# Designing a minibinder against a tRNA methyltransferase

The target is a tRNA (guanine-N(7)-)-methyltransferase from Hyphomicrobiales, or possibly one domain of it.

Target sequence: MTELLPKLLLDLTRPITLREGRETCLEIGFGGGEHLIEAASQAPEIDFIGCEPFVNGVAKLLSKIDARGLTNISLHQGDAVQILDLLPNDSLTCVYLFYPDPWPKRRHRKRRFVSQENLTRLARVMKPNAQLRFASDIDDYAAWTLARIQACAAFRWKATLAEDWRLPWPNWTQTKYESKAIAAGRHPAYLTFIKQAD

The binder is a helical protein of 85 residues.

Starting sequence: MSKRRFRKEEEELLRRLIKALEDEEDEETIIKYAFALLKFAAEMEFGDDVLDALAGFIIEGYFEGPEEYKEEFIELLREELRRRR

Backbone model:
């Protein structure tokens, strides 16, 4: 397990090199890795980058990678901004931001990942027509996120009907966090945003 | 520099949302107008308070809040309409 970590860690002392001819997706805050492992298992032709600041989450994901013998995942233990600043322009086809910390007190909302600076970072690294996928069980945060991203011209909310946010994406893996939220009576919101062409 | 004037379709959507709120139309109707306005949000240059309210109607629902919240929201929308005519 610890022997696997050095092979999977991204080297942030150098520009990040992506495999030519392959799509690359990023999960920001992958937690215990339940979504990331299933996404990578289902799409071996796609490369996945996962960012997670907490060592317990990284350790859980490493166990799952080892158990399944996956070779298409790279890791960063730390803040996603470090990766976003080093990724090439127009390099990602999908970004996952699932159940980020909601910081409900008004004075803490600056800690939310969705900010103008981070949306600018995401817009730089996402290809035209790439997807930003967001999930939250906290309605205030989902509404706040929708408002902030929709004010950004680089992104457009992918919705045909106002209700097109209550069903998860195809082949969705319910995480432990999501299962607890649903058991507590909360209903997740699932938002998709499309990176616009310049 | 001041914000641009609304296009006719943008103004019409805003007026329809205001009227739907004043007439206490059903939640589905209010959400549809809020949704349409939010799709134009970047072009319409709404401030954070209007954006939060529009997204709130879509995600959190309208009819579970206090009446003074509705009246405040209607006034925010009217102020935007006045500023951009």
């Amino acid at each position: 397990m610890t022997e696997l970590l050095p092979k999977l860690l991204l080297d942030l002392t150098r520009p990040i090199t992506l495999r030519e001819g392959r799509e690359t997706c990023l999960e920001i805050g992958f937690g215990g890795g339940e979504h990331l492992i299933e996404a990578a298992s289902q799409a071996p032709e796609i490369d996945f980058i996962g960012c997670e600041p907490f060592v317990n989450g990284v350790a859980k994901l490493l166990s799952k990678i080892d158990a399944r013998g996956l070779t298409n995942i790279s890791l960063h233990q730390g803040d996603a901004v470090q990766i976003l600043d080093l990724l090439p322009n127009d390099s990602l086809t999908c970004v996952y931001l699932f159940y980020p910390d909601p910081w409900p007190k008004r004075r803490h909302r600056k800690r939310r990942f969705v900010s103008q600076e981070n949306l600018t970072r995401l817009a730089r690294v996402m290809k035209p027509n790439a997807q930003l996928r967001f999930a939250s069980d906290i309605d205030d945060y989902a509404a706040w996120t929708l408002a902030r991203i929709q004010a950004c011209a680089a992104f457009r909310w992918k919705a045909t009907l106002a209700e097109d946010w209550r069903l998860p994406w195809p082949n969705w893996t319910q995480t432990k966090y999501e299962s607890k939220a649903i058991a507590a009576g909360r209903h997740p919101a699932y938002l998709t945003f499309i990176k616009q062409a310049d | 520099m001041s914000k641009r004037r609304f296009r006719k379709e943008e103004e019409e959507l805003l007026r329809r949302l205001i009227k739907a709120l004043e007439d206490e139309e059903d939640e589905e109707t209010i959400i549809k107008y809020a949704f349409a306005l939010l799709k134009f949000a970047a072009e319409m240059e709404f401030g954070d308070d209007v954006l939060d309210a529009l997204a709130g109607f879509i995600i959190e629902g309208y009819f579970e809040g206090p009446e003074e919240y509705k009246e405040e929201f209607i006034e925010l929308l009217r102020e935007e309409l006045r500023r951009r005519r």

The site comprises a target helix running from D139 to A151, a strand bearing R156 and W157, and the stretch from A159 to R166. Binder helices 2 and 3 lie against it. Below, residues numbered 139 or higher are the target's, and the rest are the binder's.

All structures and outcomes here are a model's predictions, and real binding may differ. Each trial alters the incumbent, the best design so far, and is compared with it.

## Helix 2 and the target's strand

Trial 1 makes I31Y and K39Q in helix 2, and predicted affinity increases. Position 31 only grazes A162 with either side chain. K39 hydrogen-bonds to Q150 and the backbone of W157 and A159, whereas Q39 keeps the W157 bond and both packs against and hydrogen-bonds to R156. A neutral amide plausibly suits an arginine neighbor better than lysine does, although the tyrosine may contribute too. Both substitutions carry forward.

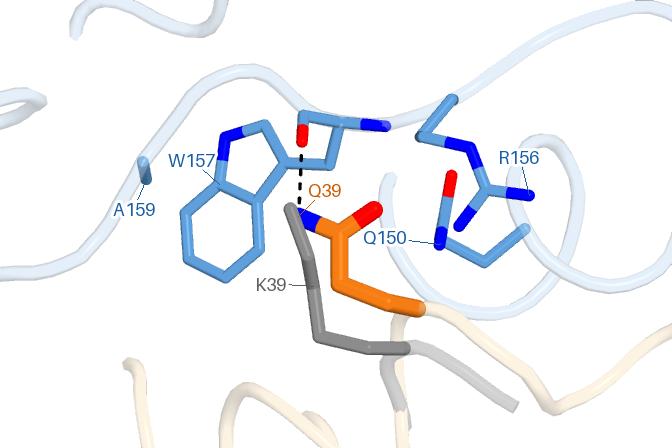
K39Q beside Q150, R156, W157 and A159, with the old side chain gray, the new one orange and target residues blue. These views use one predicted model apiece and draw its polar contacts as dashes; a bond that most other predictions lack is treated as absent in the text.

Trial 2 tries Q39A and A42G, also in helix 2, and the variant ranks far worse. The model cannot place it reliably on the target. Alanine lacks the amide of Q39, while glycine removes the methyl that rests on A151 and A153 and tends to loosen helices. Either loss could matter.

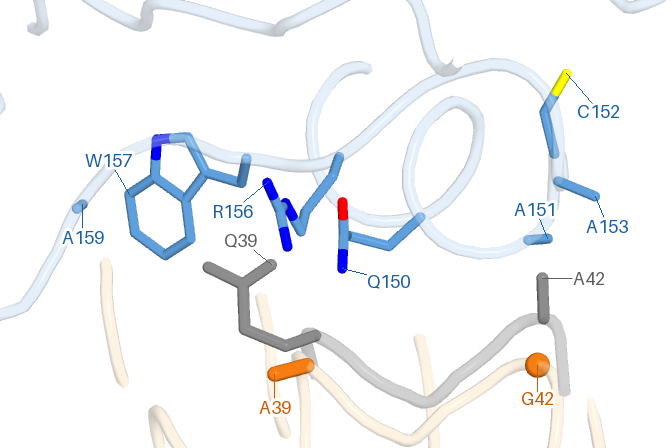
Q39A and A42G near Q150, A151, A153, R156 and W157.

## The hydrophobic face around L146 and W157

In trial 3, L51I and I59M in helix 3 are predicted to weaken binding greatly. I51 packs on A147, which L51 only brushes. M59 keeps the contacts of I59 with A143, L146 and W165 and reaches A142, W157 and L191, but loses D139 and a hydrogen bond to R166. Meanwhile, helix 2 loses contacts with Q150, A151 and R156. The longer methionine may fill space at the cost of unseating the neighboring helix.

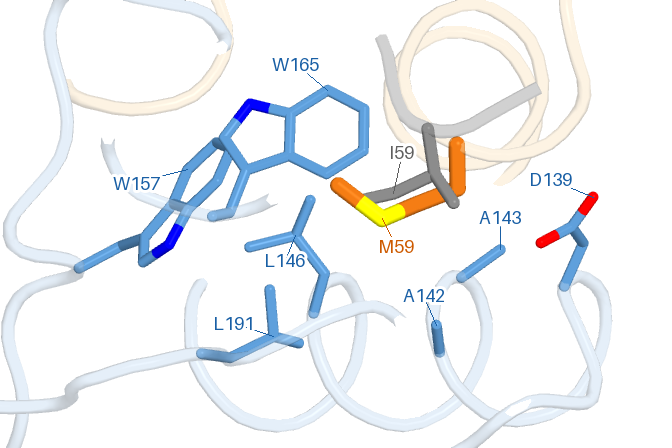
I59M among A142, A143, L146, W157, W165 and L191.

Trial 4 combines F35L and L38F in helix 2 with D52F in helix 3, and scores far below the incumbent. L35 retains W157 and T160 but loses L161, while F38 has the same partners as L38. F52 trades a salt bridge with R148 for packing on A143 and W144. That lost charge pair is a plausible cause, though Q39 and A42 also lose packing.

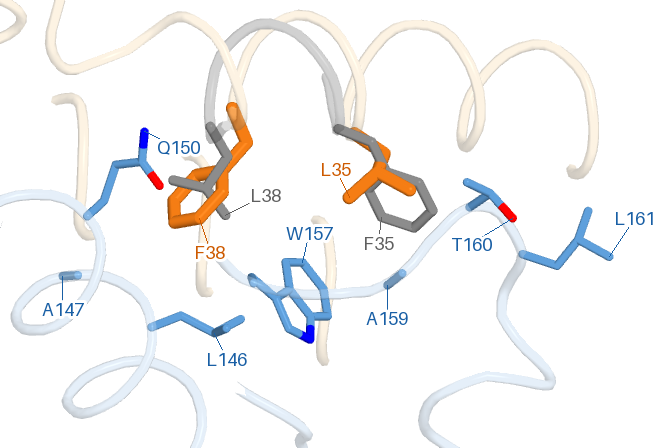
F35L and L38F near L146, Q150, W157, T160 and L161.

With L51W and I59V in helix 3, trial 5 is much less likely to bind, by the model. No dependable bound arrangement emerges. Tryptophan may be too bulky where L51 skims A147 and A151, and valine may be too short to span A143, L146 and W165 as I59 does.

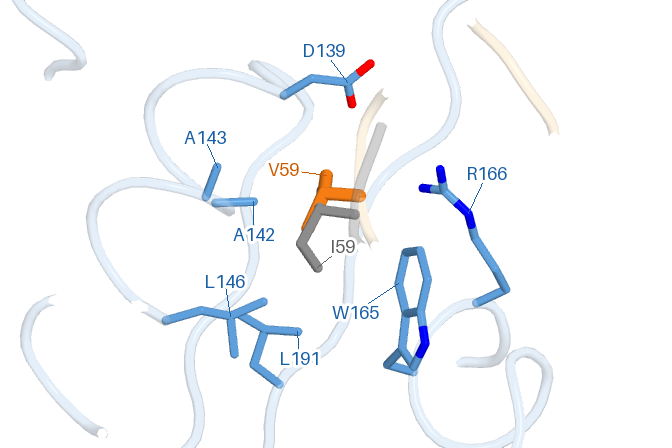
I59V near D139, A143, L146 and W165.

Trial 6 introduces F35Y, Q39N and A41H along helix 2, and predicted affinity decreases sharply. The binder's placement becomes uncertain, so only the old contacts offer clues. Tyrosine adds a hydroxyl where F35 packs on W157, T160 and L161. Asparagine shortens the amide's reach toward the strand, and histidine adds bulk where A41 meets Q150.

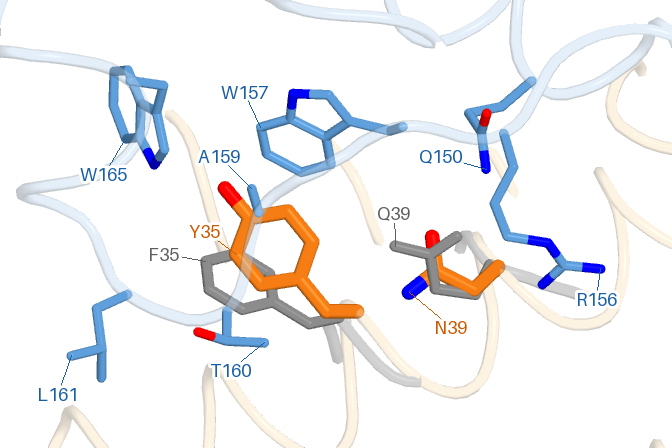
F35Y and Q39N, laid onto the earlier design's pose, near R156, W157, T160 and L161.

Trial 7 pairs F35Q in helix 2 with L51Y and I58Q in helix 3, and ranks much worse. Here too, the model finds no convincing complex. F35 and I58 both pack on W157, so the glutamines probably replace a hydrophobic cover with amides that are costly to bury. Tyrosine may also crowd A147 and A151.

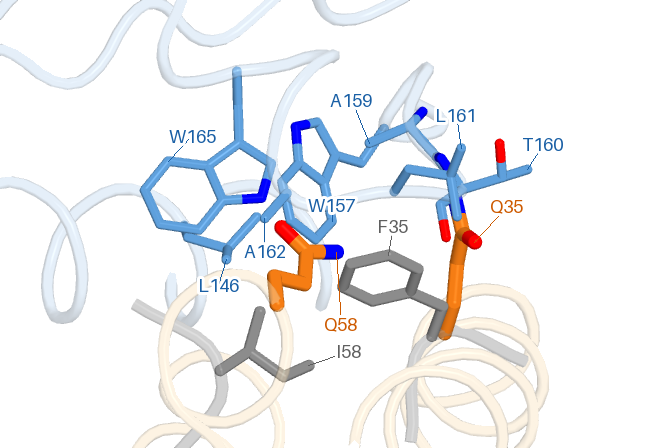
F35Q and I58Q, laid onto the earlier design's pose, around W157, T160 and L161.

## The rim near A153, R156 and R166

Trial 8 makes A42P in helix 2 and F63Y in helix 3, which together are predicted to strengthen binding. P42 keeps the packing on A153 but loses A151 and, having no backbone NH, the hydrogen bond to Q150. F63 has no lasting target contact, whereas Y63 packs on W165 and H187 and hydrogen-bonds to R166. Elsewhere, D48 gains a salt bridge with R148, and E60 and Y62 gain packing while Q39 and A41 lose some. Tyrosine's ring and hydroxyl seem well suited to this partly polar rim, but its effect cannot be separated from the proline's. Both join the incumbent.

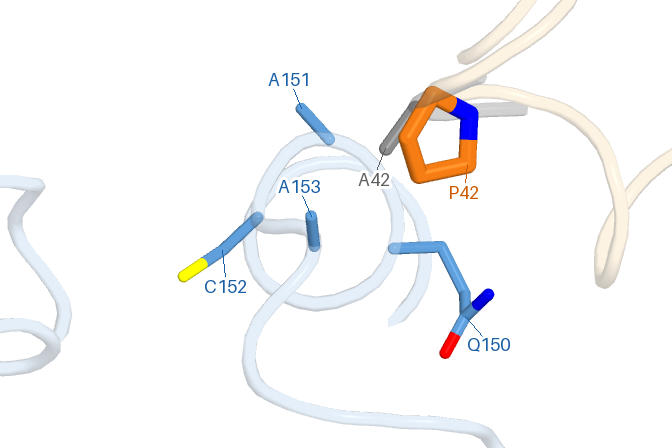
A42P beside Q150, A151, C152 and A153.

In trial 9, Y31F and E43R in helix 2 accompany I59V in helix 3, and the design scores far below the incumbent. Position 31 remains marginal, with F31 just grazing A162 and W165. E43 forms a salt bridge with R156, whereas R43 has no steady partner and may be repelled. V59 shifts toward D139 and A142, giving up L146 and W165, which fits the idea that valine is too short. The D48 bridge to R148 also disappears.

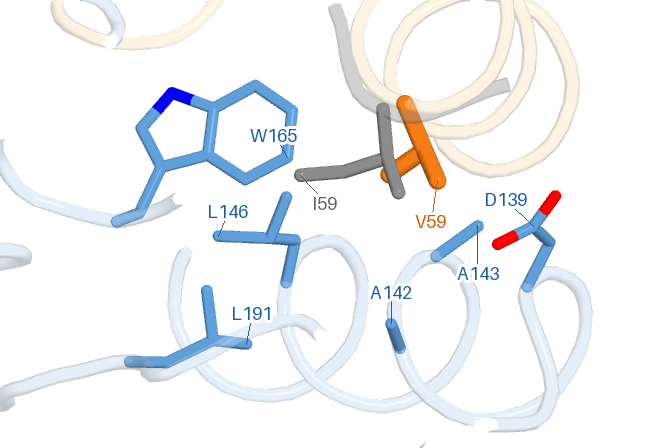
I59V near D139, A142, A143, L146 and W165.

Trial 10 tests Q39G in helix 2 with D52N and A55Q in helix 3, and predicted affinity decreases steeply. The model offers no trustworthy placement. Glycine removes the amide that bonds to the strand, and asparagine removes the charge that pairs with R148. Glutamine probably overfills the space where A55 nestles against A143, L146 and A147.

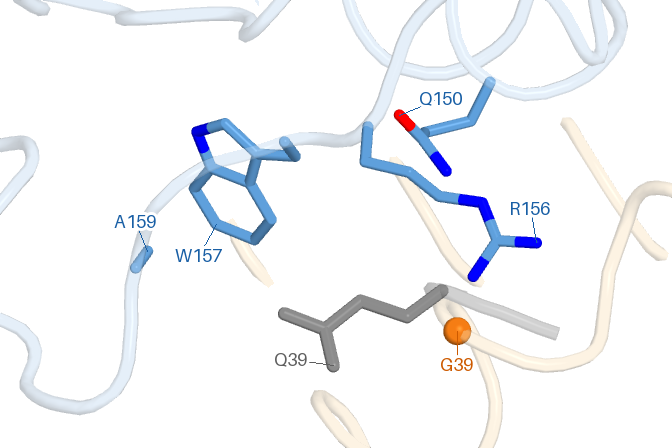
Q39G, laid onto the earlier design's pose, near Q150, R156, W157 and A159.

Trial 11 changes helix 2 with Q39E and E43G, leaving the design far less likely to bind, by the model. E39 loses the hydrogen bonds to R156 and W157 and merely brushes Q150. Glutamate resembles glutamine in shape, but its carboxylate cannot donate a hydrogen bond to a backbone carbonyl, which may explain the detachment. G43 forfeits the R156 salt bridge, and D48 again loses R148.

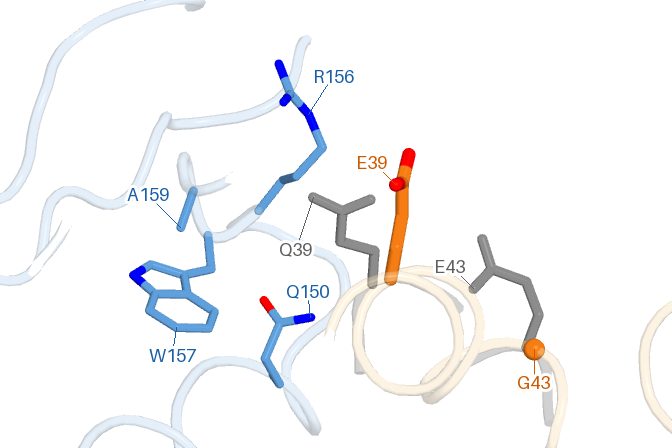
Q39E and E43G near Q150, R156, W157 and A159.

## R148 and the two tryptophans

Trial 12 brings K8E in helix 1, F35I in helix 2 and D48E in helix 3, and ranks better. Position 8 stays clear of the target. I35 preserves the contacts of F35 with W157, A159, T160 and L161, so an aromatic ring appears unnecessary there. E48 keeps the R148 salt bridge and also packs against that arginine, presumably helped by its extra methylene. P42 loses A153 and Y62 loses a hydrogen bond to R166. No single substitution can claim the gain, and all three carry forward.

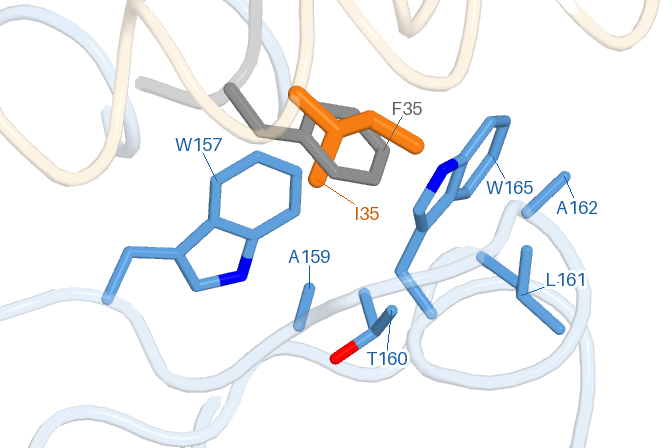
F35I against W157, A159, T160 and L161.

Trial 13 makes A20M in helix 1, E25A in a loop and I58L in helix 3, and predicted affinity decreases. Positions 20 and 25 have no steady target contact before or after. L58 packs on W157 and W165 just as I58 does, but Y62 and Y63 both lose W165, and E60 comes close to the like-charged D140. Leucine's different branching may disturb the packing around that tryptophan, although the distant substitutions could act through the fold.

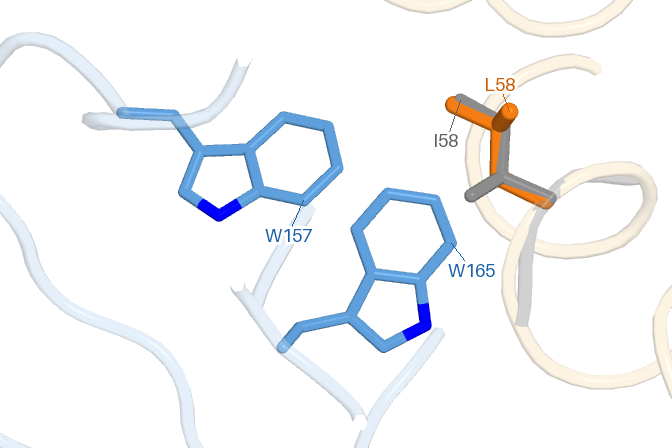
I58L beside W157 and W165.

## The acidic patch at D139 and D140

With G56S and E60K in helix 3, trial 14 ranks about the same as the incumbent. Serine, like glycine, only skims A143. K60 keeps the packing of E60 on D139 and D140 and adds a salt bridge with D140, while L51 loses A147. The new charge pair looks favorable, but exposure to water or the lost packing may offset it. The incumbent stays.

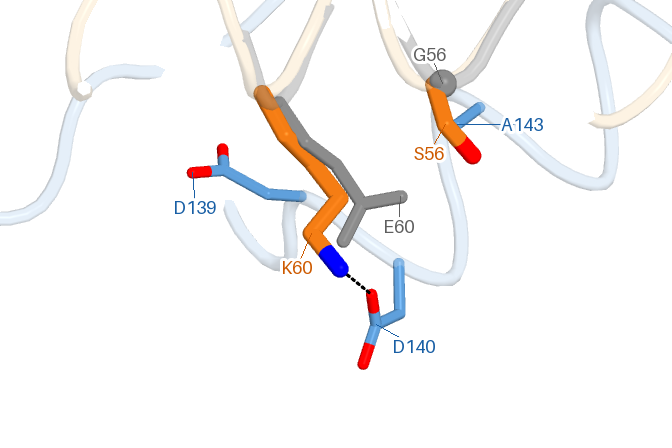
G56S and E60K near D139, D140 and A143.

Trial 15 combines G56S and E60K with the loop substitution E45D, and predicted affinity is essentially unchanged. Neither residue at position 45 engages the target. S56 again grazes A143 and K60 again pairs with D140, with no net advantage, so none of these is kept.

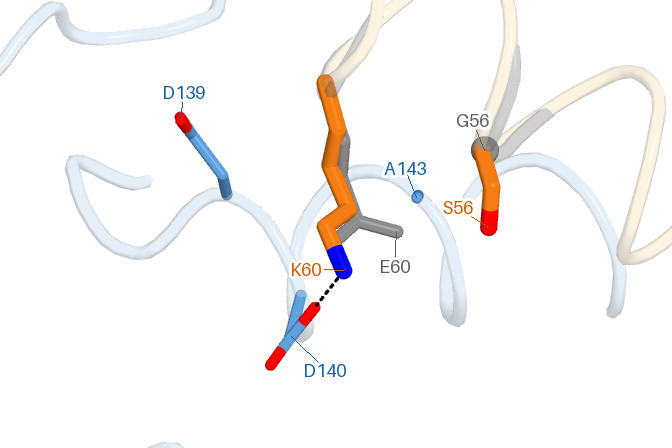
G56S and E60K, from the E45D variant, near D139, D140 and A143.

## What this target wants

The best design comes from trial 12 and carries K8E, I31Y, F35I, K39Q, A42P, D48E and F63Y. It ranks far better than the start, and its interface is confidently predicted.

Final sequence: MSKRRFREEEEELLRRLIKALEDEEDEETIYKYAIALLQFAPEMEFGEDVLDALAGFIIEGYYEGPEEYKEEFIELLREELRRRR

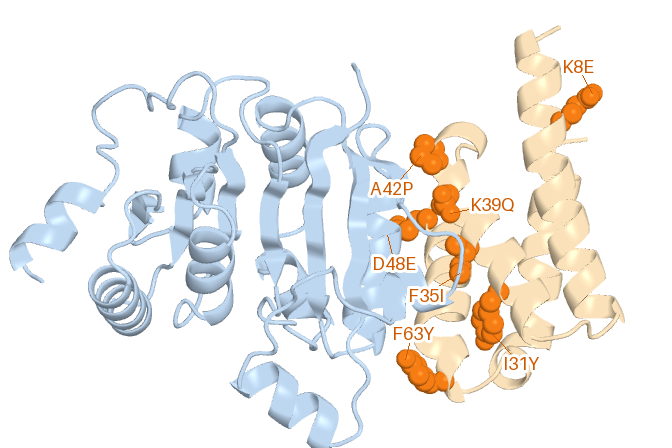
The final complex, with the target pale blue, the binder pale orange and side chains that differ from the start as orange spheres.

The predictions favor a closely fitted hydrophobic center. I35, L38 and I58 cover W157, I59 spans A143, L146 and W165, and L51 and the small A55 lie against the target helix. Y62 and Y63 pack on W165, with Y63 also hydrogen-bonding to R166.

Around that center, they favor glutamine at 39 to hydrogen-bond with the target's backbone, and acidic residues facing the arginines: E43 for R156, and E48 and D52 for R148. Position 60 appears to accept either charge.

Since the substitutions come in groups, the cautions are inferences. The predictions argue against polar side chains on W157, bulky ones at 51 or 55, and valine or methionine at 59. They also discourage shortening or charging Q39 and removing the acids that meet R148 and R156.